Designing an antibody against an Oligella nucleotidyltransferase domain

Target, a nucleotidyltransferase domain from Oligella: MKPSELLKQNYSKLLELFAKYPEIEKARVFGSVSRGEDTEDSDLDIMITYPVGTCLFTLGGLQNDIEELFPSIKIDLINERHYPDTATSLMNLIYERKH

Starting antibody Fv, its heavy (HC) and light (LC) chains each numbered sequentially: VH: EVQLVQSGAEVKKPGASVKVSCKASGYTFTDYSIYWVRQAPGQGLEWIGEIYPKNGETNFNEKFKSRATLTVDTSTSTAYLELSSLRSEDTAVYYCARGLLSKYWGQGTLVTVSS VL: DIQMTQSPSSLSASVGDRVTITCKASQNIFHSLAWFQQKPGKAPKGLIYSASNLLSGVPSRFSGSGSGTDFTLTISSLQPEDFATYYCQQTFFEPYTFGQGTKVEIK

Predicted starting complex, target first:
């Protein structure tokens, strides 16, 4: 099953995981899934926004929770300030924390 | 074209301070962290810290936190590393890089600390 | 701090050889591992991020694999321009520590 199909099936559960961790401000899907070009071998690339100094338990906990939700695919969690490419216009915002 | 251009080599005495500049061009300066890494002669790489120009947030390797200051000047798209209380073991090439996973690095700045 | 240990510290190889370099993290870093190449007198150059993703312009003979604590950089057919020192770096949690490096020399 493609990562895009798995994402659709588990969309609300994924959003609950982001909401569980107060440091997580935004999440965006990018890469082949955001372009509609994913295959069964594709990664699920997620850009997250969290402040400098966010603790290890938050980052490790979130990564573990998402990998449990999607056990068959590689999950890349990248902070927006660290992303090496400038292709941010091809990203789908999926989560934004309200304050 | 993305470029990071660093200030020239420095020779300092123990106990002094040094300030290395890193001028960025070819991209929106506030969109990416600037990372500082050093390499002592014949040695490996050591991460010093980062600064996010959008809001000035910094994060340091604890080894350097008491002696290192990271700043930016967004009007000139320039990042600065200041390292105080220099010792001979601080002799290294100091690099800036755009973001953690960047292929864009400055050319390096040799800082020599000798008595 | 998360410690990164590379193996071997150095190796000698011939053009056309398959070269494998390993990197071990002291704790789970998931896929958050980058590989860099450095030639003498030059800044490091990124090759791979997230364990297996090639940066743009990196030749396809470079590949990365692994997750958790054990990671591998492979050069499928070594070329003359590949003689360099290679570093891994964990990119999961600050400080973003490097391995000690692996020098690849011509035989």
């Amino acid at each position: 099953m493609k990562p895009s199909e798995l994402l659709k099936q588990n969309y609300s559960k994924l959003l609950e995981l982001f909401a569980k961790y107060p440091e997580i401000e935004k999440a965006r899907v990018f890469g082949s899934v955001s372009r509609g070009e994913d295959t069964e071998d594709s990664d699920l690339d997620i850009m997250i926004t969290y402040p400098v100094g966010t603790c290890l338990f938050t980052l490790g906990g979130l990564q573990n929770d998402i990998e449990e939700l999607f056990p068959s695919i590689k999950i890349d969690l990248i902070n927006e300030r660290h992303y090496p490419d400038t292709a941010t216009s091809l990203m789908n915002l999926i989560y934004e924390r309200k304050h | 074209e993305v470029q990071l251009v660093q200030s020239g080599a420095e020779v300092k005495k123990p106990g002094a301070s040094v300030k290395v500049s890193c001028k960025a061009s070819g991209y929106t300066f506030t969109d990416y962290s600037i990372y500082w890494v050093r390499q002592a002669p014949g040695q490996g790489l050591e991460w010093i810290g980062e600064i996010y120009p959008k809001n000035g947030e910094t994060n340091f390797n604890e080894k350097f936190k008491s002696r290192a200051t990271l700043t930016v000047d967004t009007s000139t798209s320039t990042a600065y590393l200041e390292l105080s209380s220099l010792r001979s073991e601080d002799t290294a090439v100091y690099y800036c890089a755009r973001g953690l996973l960047s292929k864009y690095w400055g050319q390096g700045t040799l800082v020599t600390v000798s008595s | 701090d998360i410690q990164m240990t590379q193996s071997p510290s150095s190796l000698s190889a011939s053009v056309g050889d398959r070269v494998t370099i390993t990197c071990k993290a002291s704790q789970n870093i998931f896929h958050s591992l980058a590989w860099f190449q450095q030639k003498p007198g030059k800044a490091p150059k990124g090759l791979i991020y997230s364990a297996s993703n090639l940066l743009s312009g990196v030749p396809s003979r470079f590949s990365g694999s692994g997750s958790g604590t054990d990671f591998t950089l492979t050069i499928s057919s070594l070329q003359p321009e590949d003689f360099a020192t290679y570093y891994c770096q964990q990119t999961f949690f600050e400080p973003y520590t490097f391995g000690q490096g692996t020098k690849v020399e011509i035989k």

Every structure here, and every gain, loss or lack of effect, is a computed estimate rather than a measurement.

Step 1. The changes are HC K54W + HC L101F + LC F92D. HC K54 grazes target E80, HC L101 grazes target H82 and P84, and LC F92, in CDR-L3, rests on target L56, L59 and G60. The variant comes out far behind the start in the prediction, with no reliable binding pose, and is dropped. Pressing a charged aspartate against leucines is probably costly, though either bulky HC replacement could contribute.

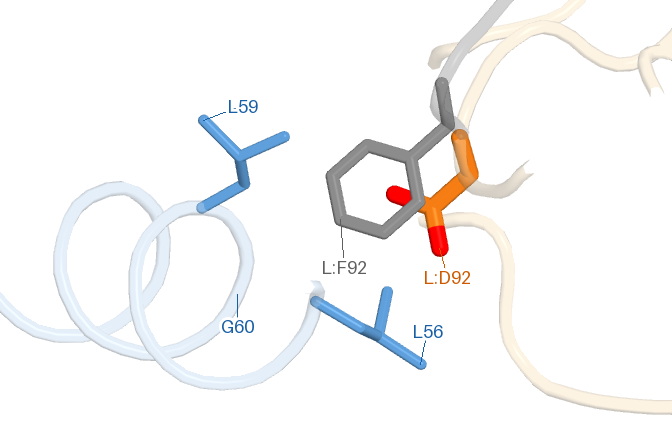
LC F92D overlaid on the earlier pose beside target L56, L59 and G60, with the old side chain gray, the new one orange and target residues blue. Throughout, dashed lines are the polar contacts of just the one model drawn; some don't hold up in repeat predictions, and the text doesn't count them.

Step 2. In HC N59S + LC Y96N, the CDR-H2 asparagine lies against target V52, while the CDR-L3 tyrosine only brushes target H82. Predicted affinity falls, and the start remains the working design. The variant's placement is uncertain. Both side chains shrink, so lost packing is plausible, but this pair cannot show which matters.

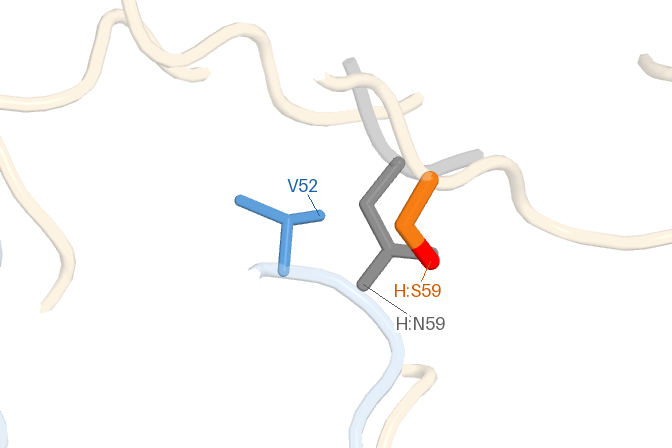
HC N59S beside target V52.

Step 3. Next comes HC N55S + LC H31L + LC F92I. HC N55 has no lasting target contact, LC H31 leans on target K74, and LC F92 covers target L56, L59 and G60. The combination scores far below the working design and is discarded without a dependable pose. Isoleucine is still hydrophobic, but branches close to the backbone and may fit poorly. Removing the polar ring beside target K74 is another possible cause.

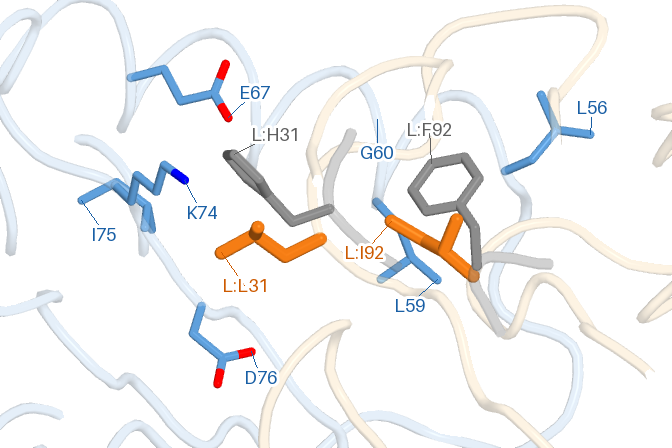
LC H31L + LC F92I with target L56, L59, G60, E67, K74, I75 and D76.

Step 4. HC Y32W + LC F30E alters both CDR1 loops. HC Y32 sits against target Y83, and LC F30 lies along a target helix at G60, Q63, N64 and E67. The pair ranks far worse, cannot be placed with confidence and is not kept. Glutamate gives up a flat packing surface and may repel target E67, while tryptophan could crowd its own site.

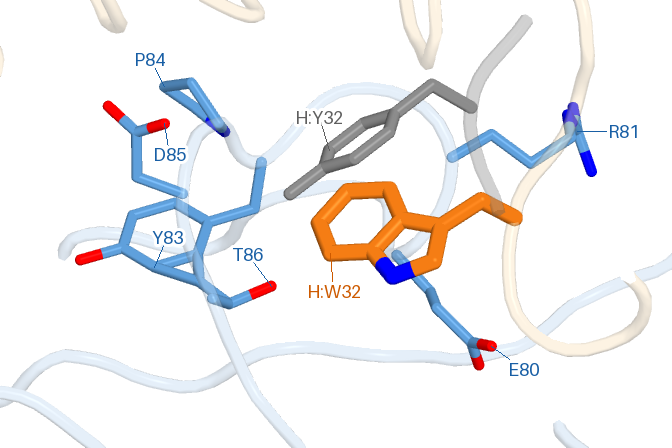
HC Y32W near target R81, Y83, P84 and D85.

Step 5. LC F30Y + LC S32N changes the ring lying on target G60, Q63, N64 and E67, along with a nearby serine that has no steady target contact. This variant comes out ahead in the prediction and becomes the working design. LC Y30 still packs on target G60, Q63 and N64, no longer on E67, and adds a hydrogen bond to N64. LC N32 just reaches target L77. A ring with a hydroxyl seems to suit a helix face where glycine leaves room among polar side chains, although the two changes are not tested separately.

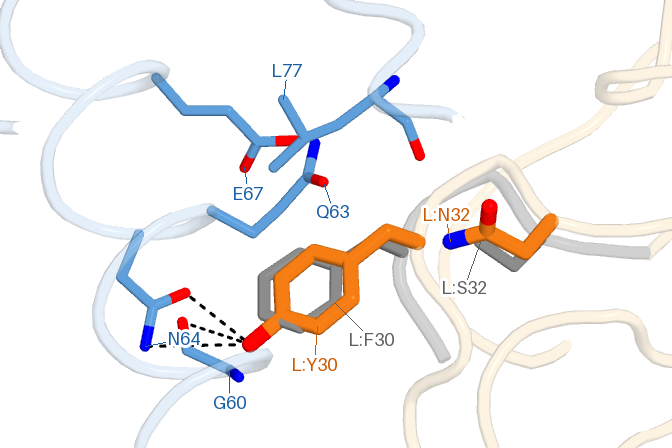
LC F30Y + LC S32N with target G60, Q63, N64, E67 and L77.

Step 6. The changes are LC Y30N + LC S56A. The tyrosine packs on the target helix and hydrogen-bonds to its N64, while the CDR-L2 serine skims target D85. Predicted affinity falls sharply, no clear pose emerges, and both are rejected. Asparagine can hydrogen-bond but cannot cover the helix as a ring does, which makes it the likelier cause.

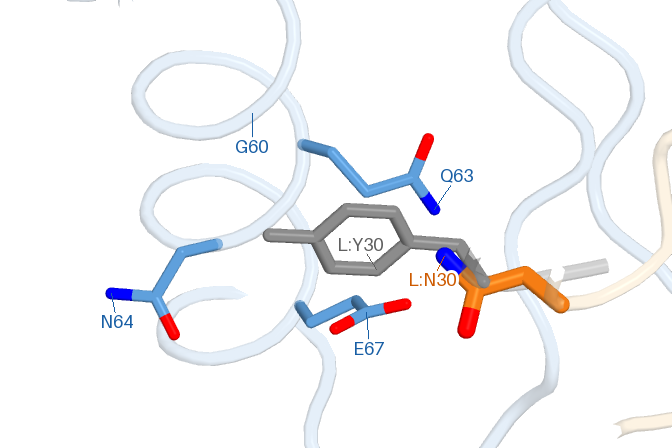
LC Y30N facing target G60, Q63, N64 and E67.

Step 7. HC Y104I + LC S50R + LC Y96F replaces two tyrosines in faint contact with target D85 and H82, respectively, and a CDR-L2 serine that shares a backbone hydrogen bond with target K74. The variant scores far below the working design and is set aside, its binding mode unresolved. A long, positive arginine may be hard to accommodate beside that lysine, but the tyrosine changes cannot be excluded.

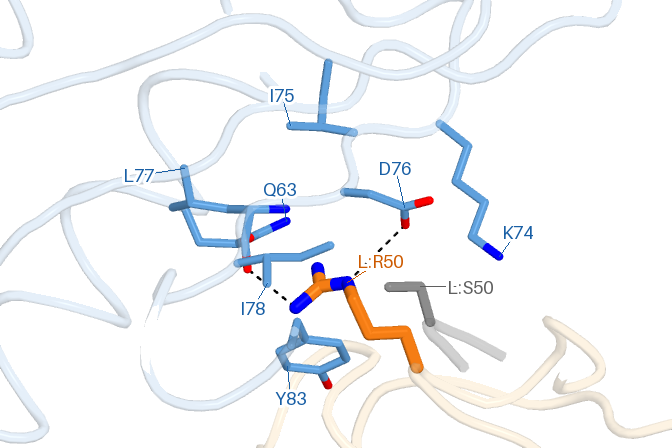
LC S50R beside target Q63, K74, I75, D76, L77 and I78.

Step 8. In HC Y52L + HC L100T + HC S102W, the tyrosine packs against target R81, the leucine against target H82, and the serine lightly meets target P84. The trio ranks far worse, yields no trustworthy pose and is dropped. An aromatic face is a good partner for arginine, and threonine offers less nonpolar surface than leucine, so packing may suffer at both sites. Tryptophan may also overfill CDR-H3.

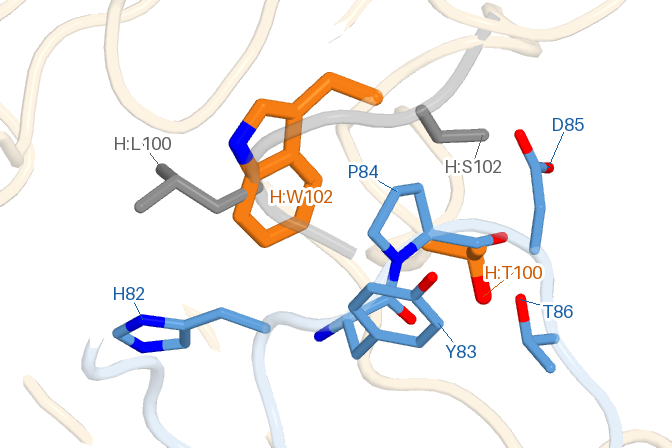
HC L100T + HC S102W overlaid on the earlier pose near target H82, Y83, P84, D85 and T86.

Step 9. LC Y30E + LC Y49F + LC F93L changes three aromatics. LC Y30 lies on target G60, Q63 and N64, framework residue LC Y49 on target I78 and P84, and LC F93 on target C55, L56 and L59. The result comes out far behind in the prediction, without a settled pose, and the working design stands. As in step 4, glutamate near target E67 is a suspect. The milder changes cannot be judged in its company.

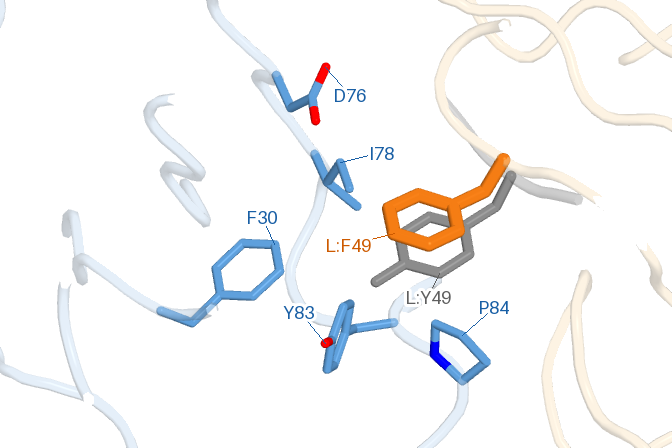
LC Y49F overlaid on the earlier pose with target F30, D76, I78, Y83 and P84.

Step 10. LC Y96N is now tried alone, at a position that only brushes target H82. Predicted affinity falls steeply, the pose becomes uncertain, and the tyrosine stays. So faint a contact does not explain the loss. This position commonly lies where HC meets LC, so the ring may support the binding site from beneath. The change could also account for step 2.

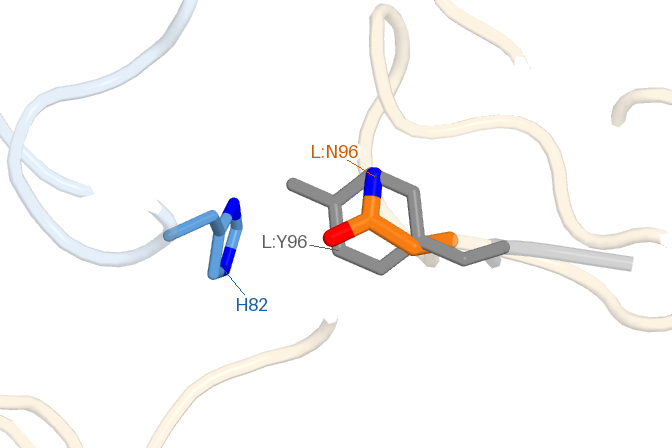
LC Y96N near target H82.

Step 11. LC Y30L replaces the tyrosine that packs on target G60, Q63 and N64 and hydrogen-bonds to N64. It scores far below the working design, with no convincing placement, and is discarded. This single change suggests that hydrophobicity is not enough. The starting phenylalanine also lacks a hydroxyl yet sits on the helix, so the flat ring is probably what leucine fails to replace.

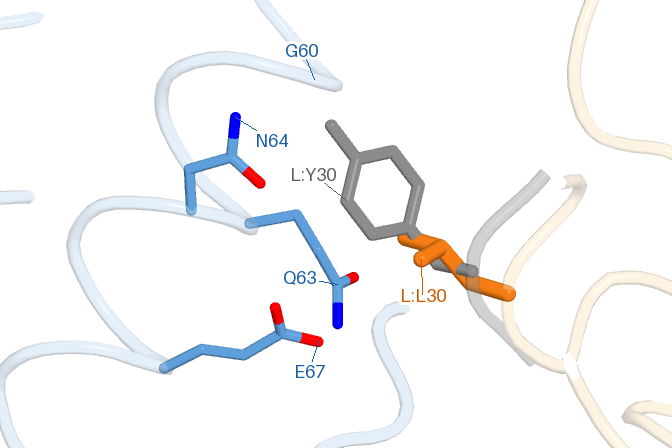
LC Y30L facing target G60, Q63, N64 and E67.

Step 12. LC S50R + LC S52Q lengthens two CDR-L2 serines that both hydrogen-bond to target K74, the first through a backbone interaction. The pair ranks far worse and is not carried forward. Its pose is unreliable. Together with step 7, this suggests that the loop needs short side chains to approach the target here, though the arginine is never tested alone.

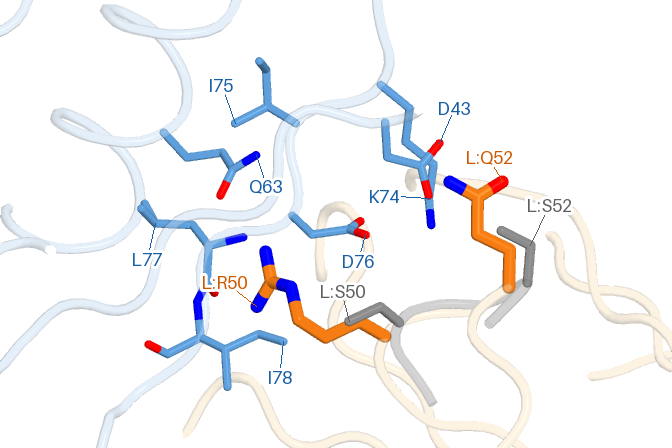
LC S50R + LC S52Q overlaid on the earlier pose near target D43, K74, I75 and D76.

Step 13. The changes are HC E57Q + LC N53W. The CDR-H2 glutamate packs on target V52 and hydrogen-bonds to its backbone, and the CDR-L2 asparagine hydrogen-bonds to target D76. The variant comes out far behind in the prediction and is rejected. HC Q57 keeps the packing but loses the hydrogen bond. LC W53 lies against target D45, while LC S50 takes over bonding to D76. That apparently fails to compensate, perhaps because a large ring hinders the hydration of these acidic residues.

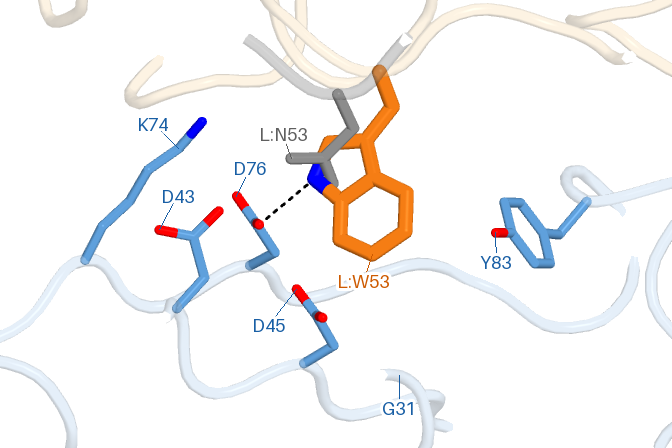
LC N53W with target D43, D45, K74 and D76.

Step 14. HC G99R + LC F92A enlarges a CDR-H3 glycine that grazes target R81 and trims the phenylalanine on target L56, L59 and G60. Predicted affinity falls a long way, no firm pose is found, and neither change survives. Arginine would add bulk and like charge near target R81, while alanine would leave the leucines poorly covered. Either might suffice.

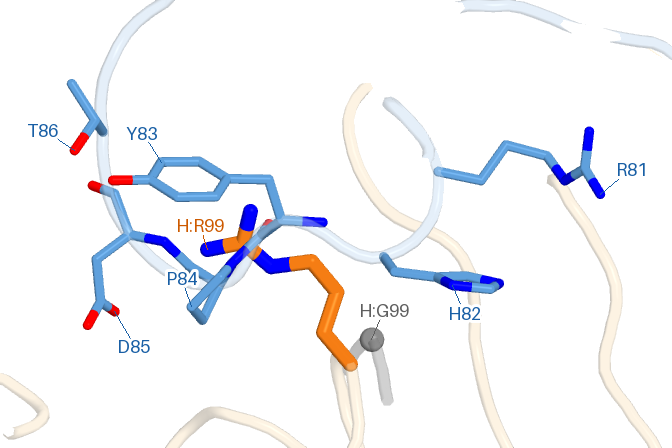
HC G99R overlaid on the earlier pose near target R81, H82, Y83 and P84.

Step 15. HC T58S removes a methyl group from a CDR-H2 residue in marginal contact with target V52. It scores above the working design and is adopted. The serine's contact is just as marginal, and neighboring HC N59 stops packing on target V52. These contacts do not explain the gain, which may reflect a subtle adjustment of the loop.

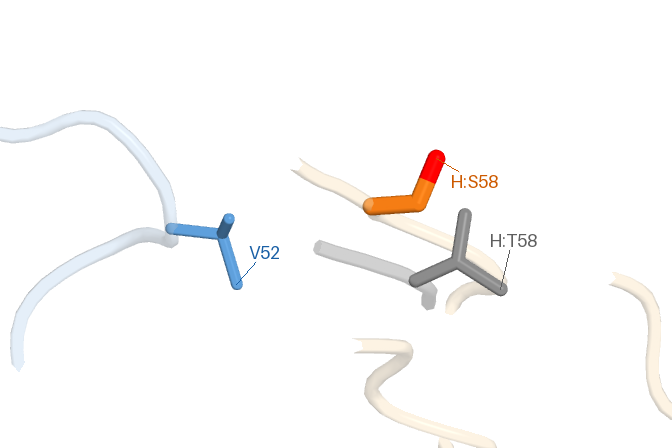
HC T58S beside target V52.

Step 16. In HC I34M + LC F92L + LC F93G, the CDR-H1 isoleucine has no steady target contact. LC F92 packs on target L56, L59 and G60, and LC F93 on target C55, L56 and L59. Predicted affinity rises, and all three enter the working design. HC M34 likewise makes no lasting contact, LC L92 keeps the phenylalanine's partners, and LC G93 only skims target L56 and L59. Elsewhere, LC I2 now packs on target L56, LC Y30 on target E67, and HC N59 on target G53. A slimmer CDR-L3 may let its neighbors settle closer while leucine covers the hydrophobic patch, but no single change can take the credit.

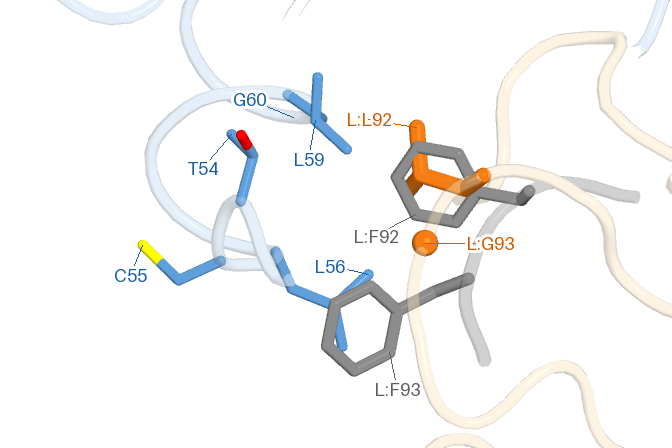
LC F92L + LC F93G with target T54, C55, L56, L59 and G60.

Step 17. HC S33N + HC G99R changes two small residues. The CDR-H1 serine packs on target R81 and hydrogen-bonds to it, including backbone to backbone, while the glycine grazes target R81 and H82. The variant ranks far worse, cannot be positioned reliably and is dropped. Larger side chains probably crowd this close approach, and the arginine repeats a suspect from step 14.

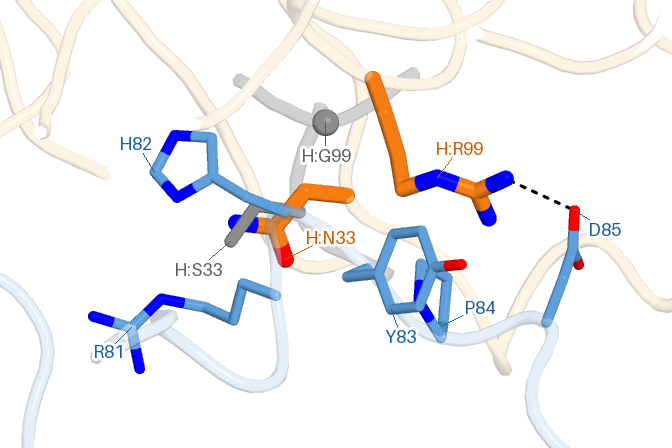
HC S33N + HC G99R near target R81, H82, Y83, P84 and D85.

Step 18. The changes are HC E50F + LC Y49L + LC E94D. HC E50, in CDR-H2, forms a salt bridge with target R81, hydrogen-bonds to target H82 and packs on target V52. LC Y49 rests on target I78 and P84, and LC E94 hydrogen-bonds to the backbone of target G53. The set scores far below the working design, has no secure pose and is rejected. Phenylalanine cannot supply the glutamate's polar bonds, the most evident loss, though leucine may also pack less well and aspartate may fall short of its partner.

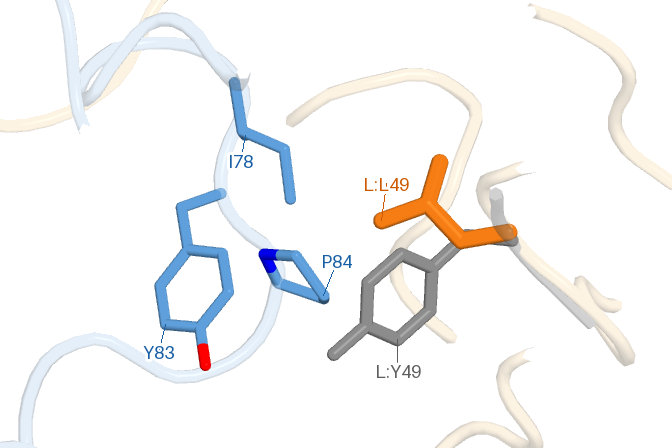
LC Y49L overlaid on the earlier pose with target I78, Y83 and P84.

The best design overall is that of step 16, carrying HC I34M + HC T58S + LC F30Y + LC S32N + LC F92L + LC F93G. It ranks far better than the start, and its interface is predicted with confidence.

Final sequence: VH: EVQLVQSGAEVKKPGASVKVSCKASGYTFTDYSMYWVRQAPGQGLEWIGEIYPKNGESNFNEKFKSRATLTVDTSTSTAYLELSSLRSEDTAVYYCARGLLSKYWGQGTLVTVSS VL: DIQMTQSPSSLSASVGDRVTITCKASQNIYHNLAWFQQKPGKAPKGLIYSASNLLSGVPSRFSGSGSGTDFTLTISSLQPEDFATYYCQQTLGEPYTFGQGTKVEIK

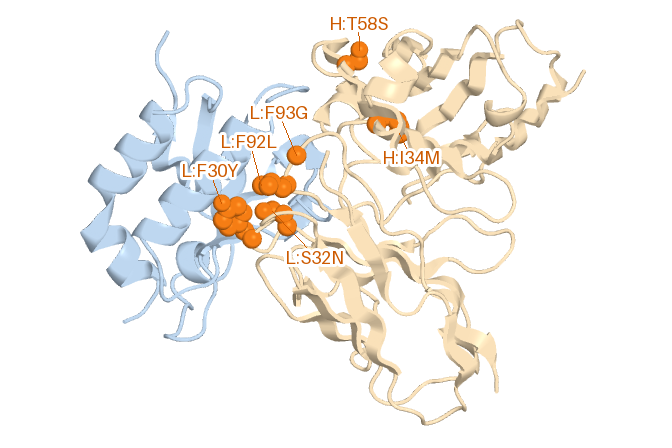
The whole final complex, with the target pale blue, the binder pale orange and side chains that differ from the start as orange spheres.

On the target helix, the predictions favor an aromatic ring at LC 30 and a hydrophobic side chain at LC 92. In the final model, LC Y30 packs on target Q63, N64 and E67 and hydrogen-bonds to the backbone of G60, while LC N32 bonds to target Q63. LC L92 covers target L56, L59 and G60, and its neighbor LC 93 can be as small as glycine.

Around target R81 and H82, the favored designs keep an acid at HC 50, small residues at HC 33 and HC 99, and packing from HC Y35, HC Y52 and HC L100. Target K74 and D76 are met by the short, polar LC S50, LC S52 and LC N53. LC Y49 covers target I78 and P84, and HC E57 and LC E94 bond to the target backbone at V52 and G53.

The clearest things to avoid, each predicted from a single change, are leucine at LC 30 and asparagine at LC 96, even though the latter site scarcely meets the target. Evidence from combined changes also argues, less firmly, against acids at LC 30 or LC 92, alanine or isoleucine at LC 92, arginine at HC 99 or LC 50, bulkier residues in CDR-L2, and losing the salt bridge to target R81.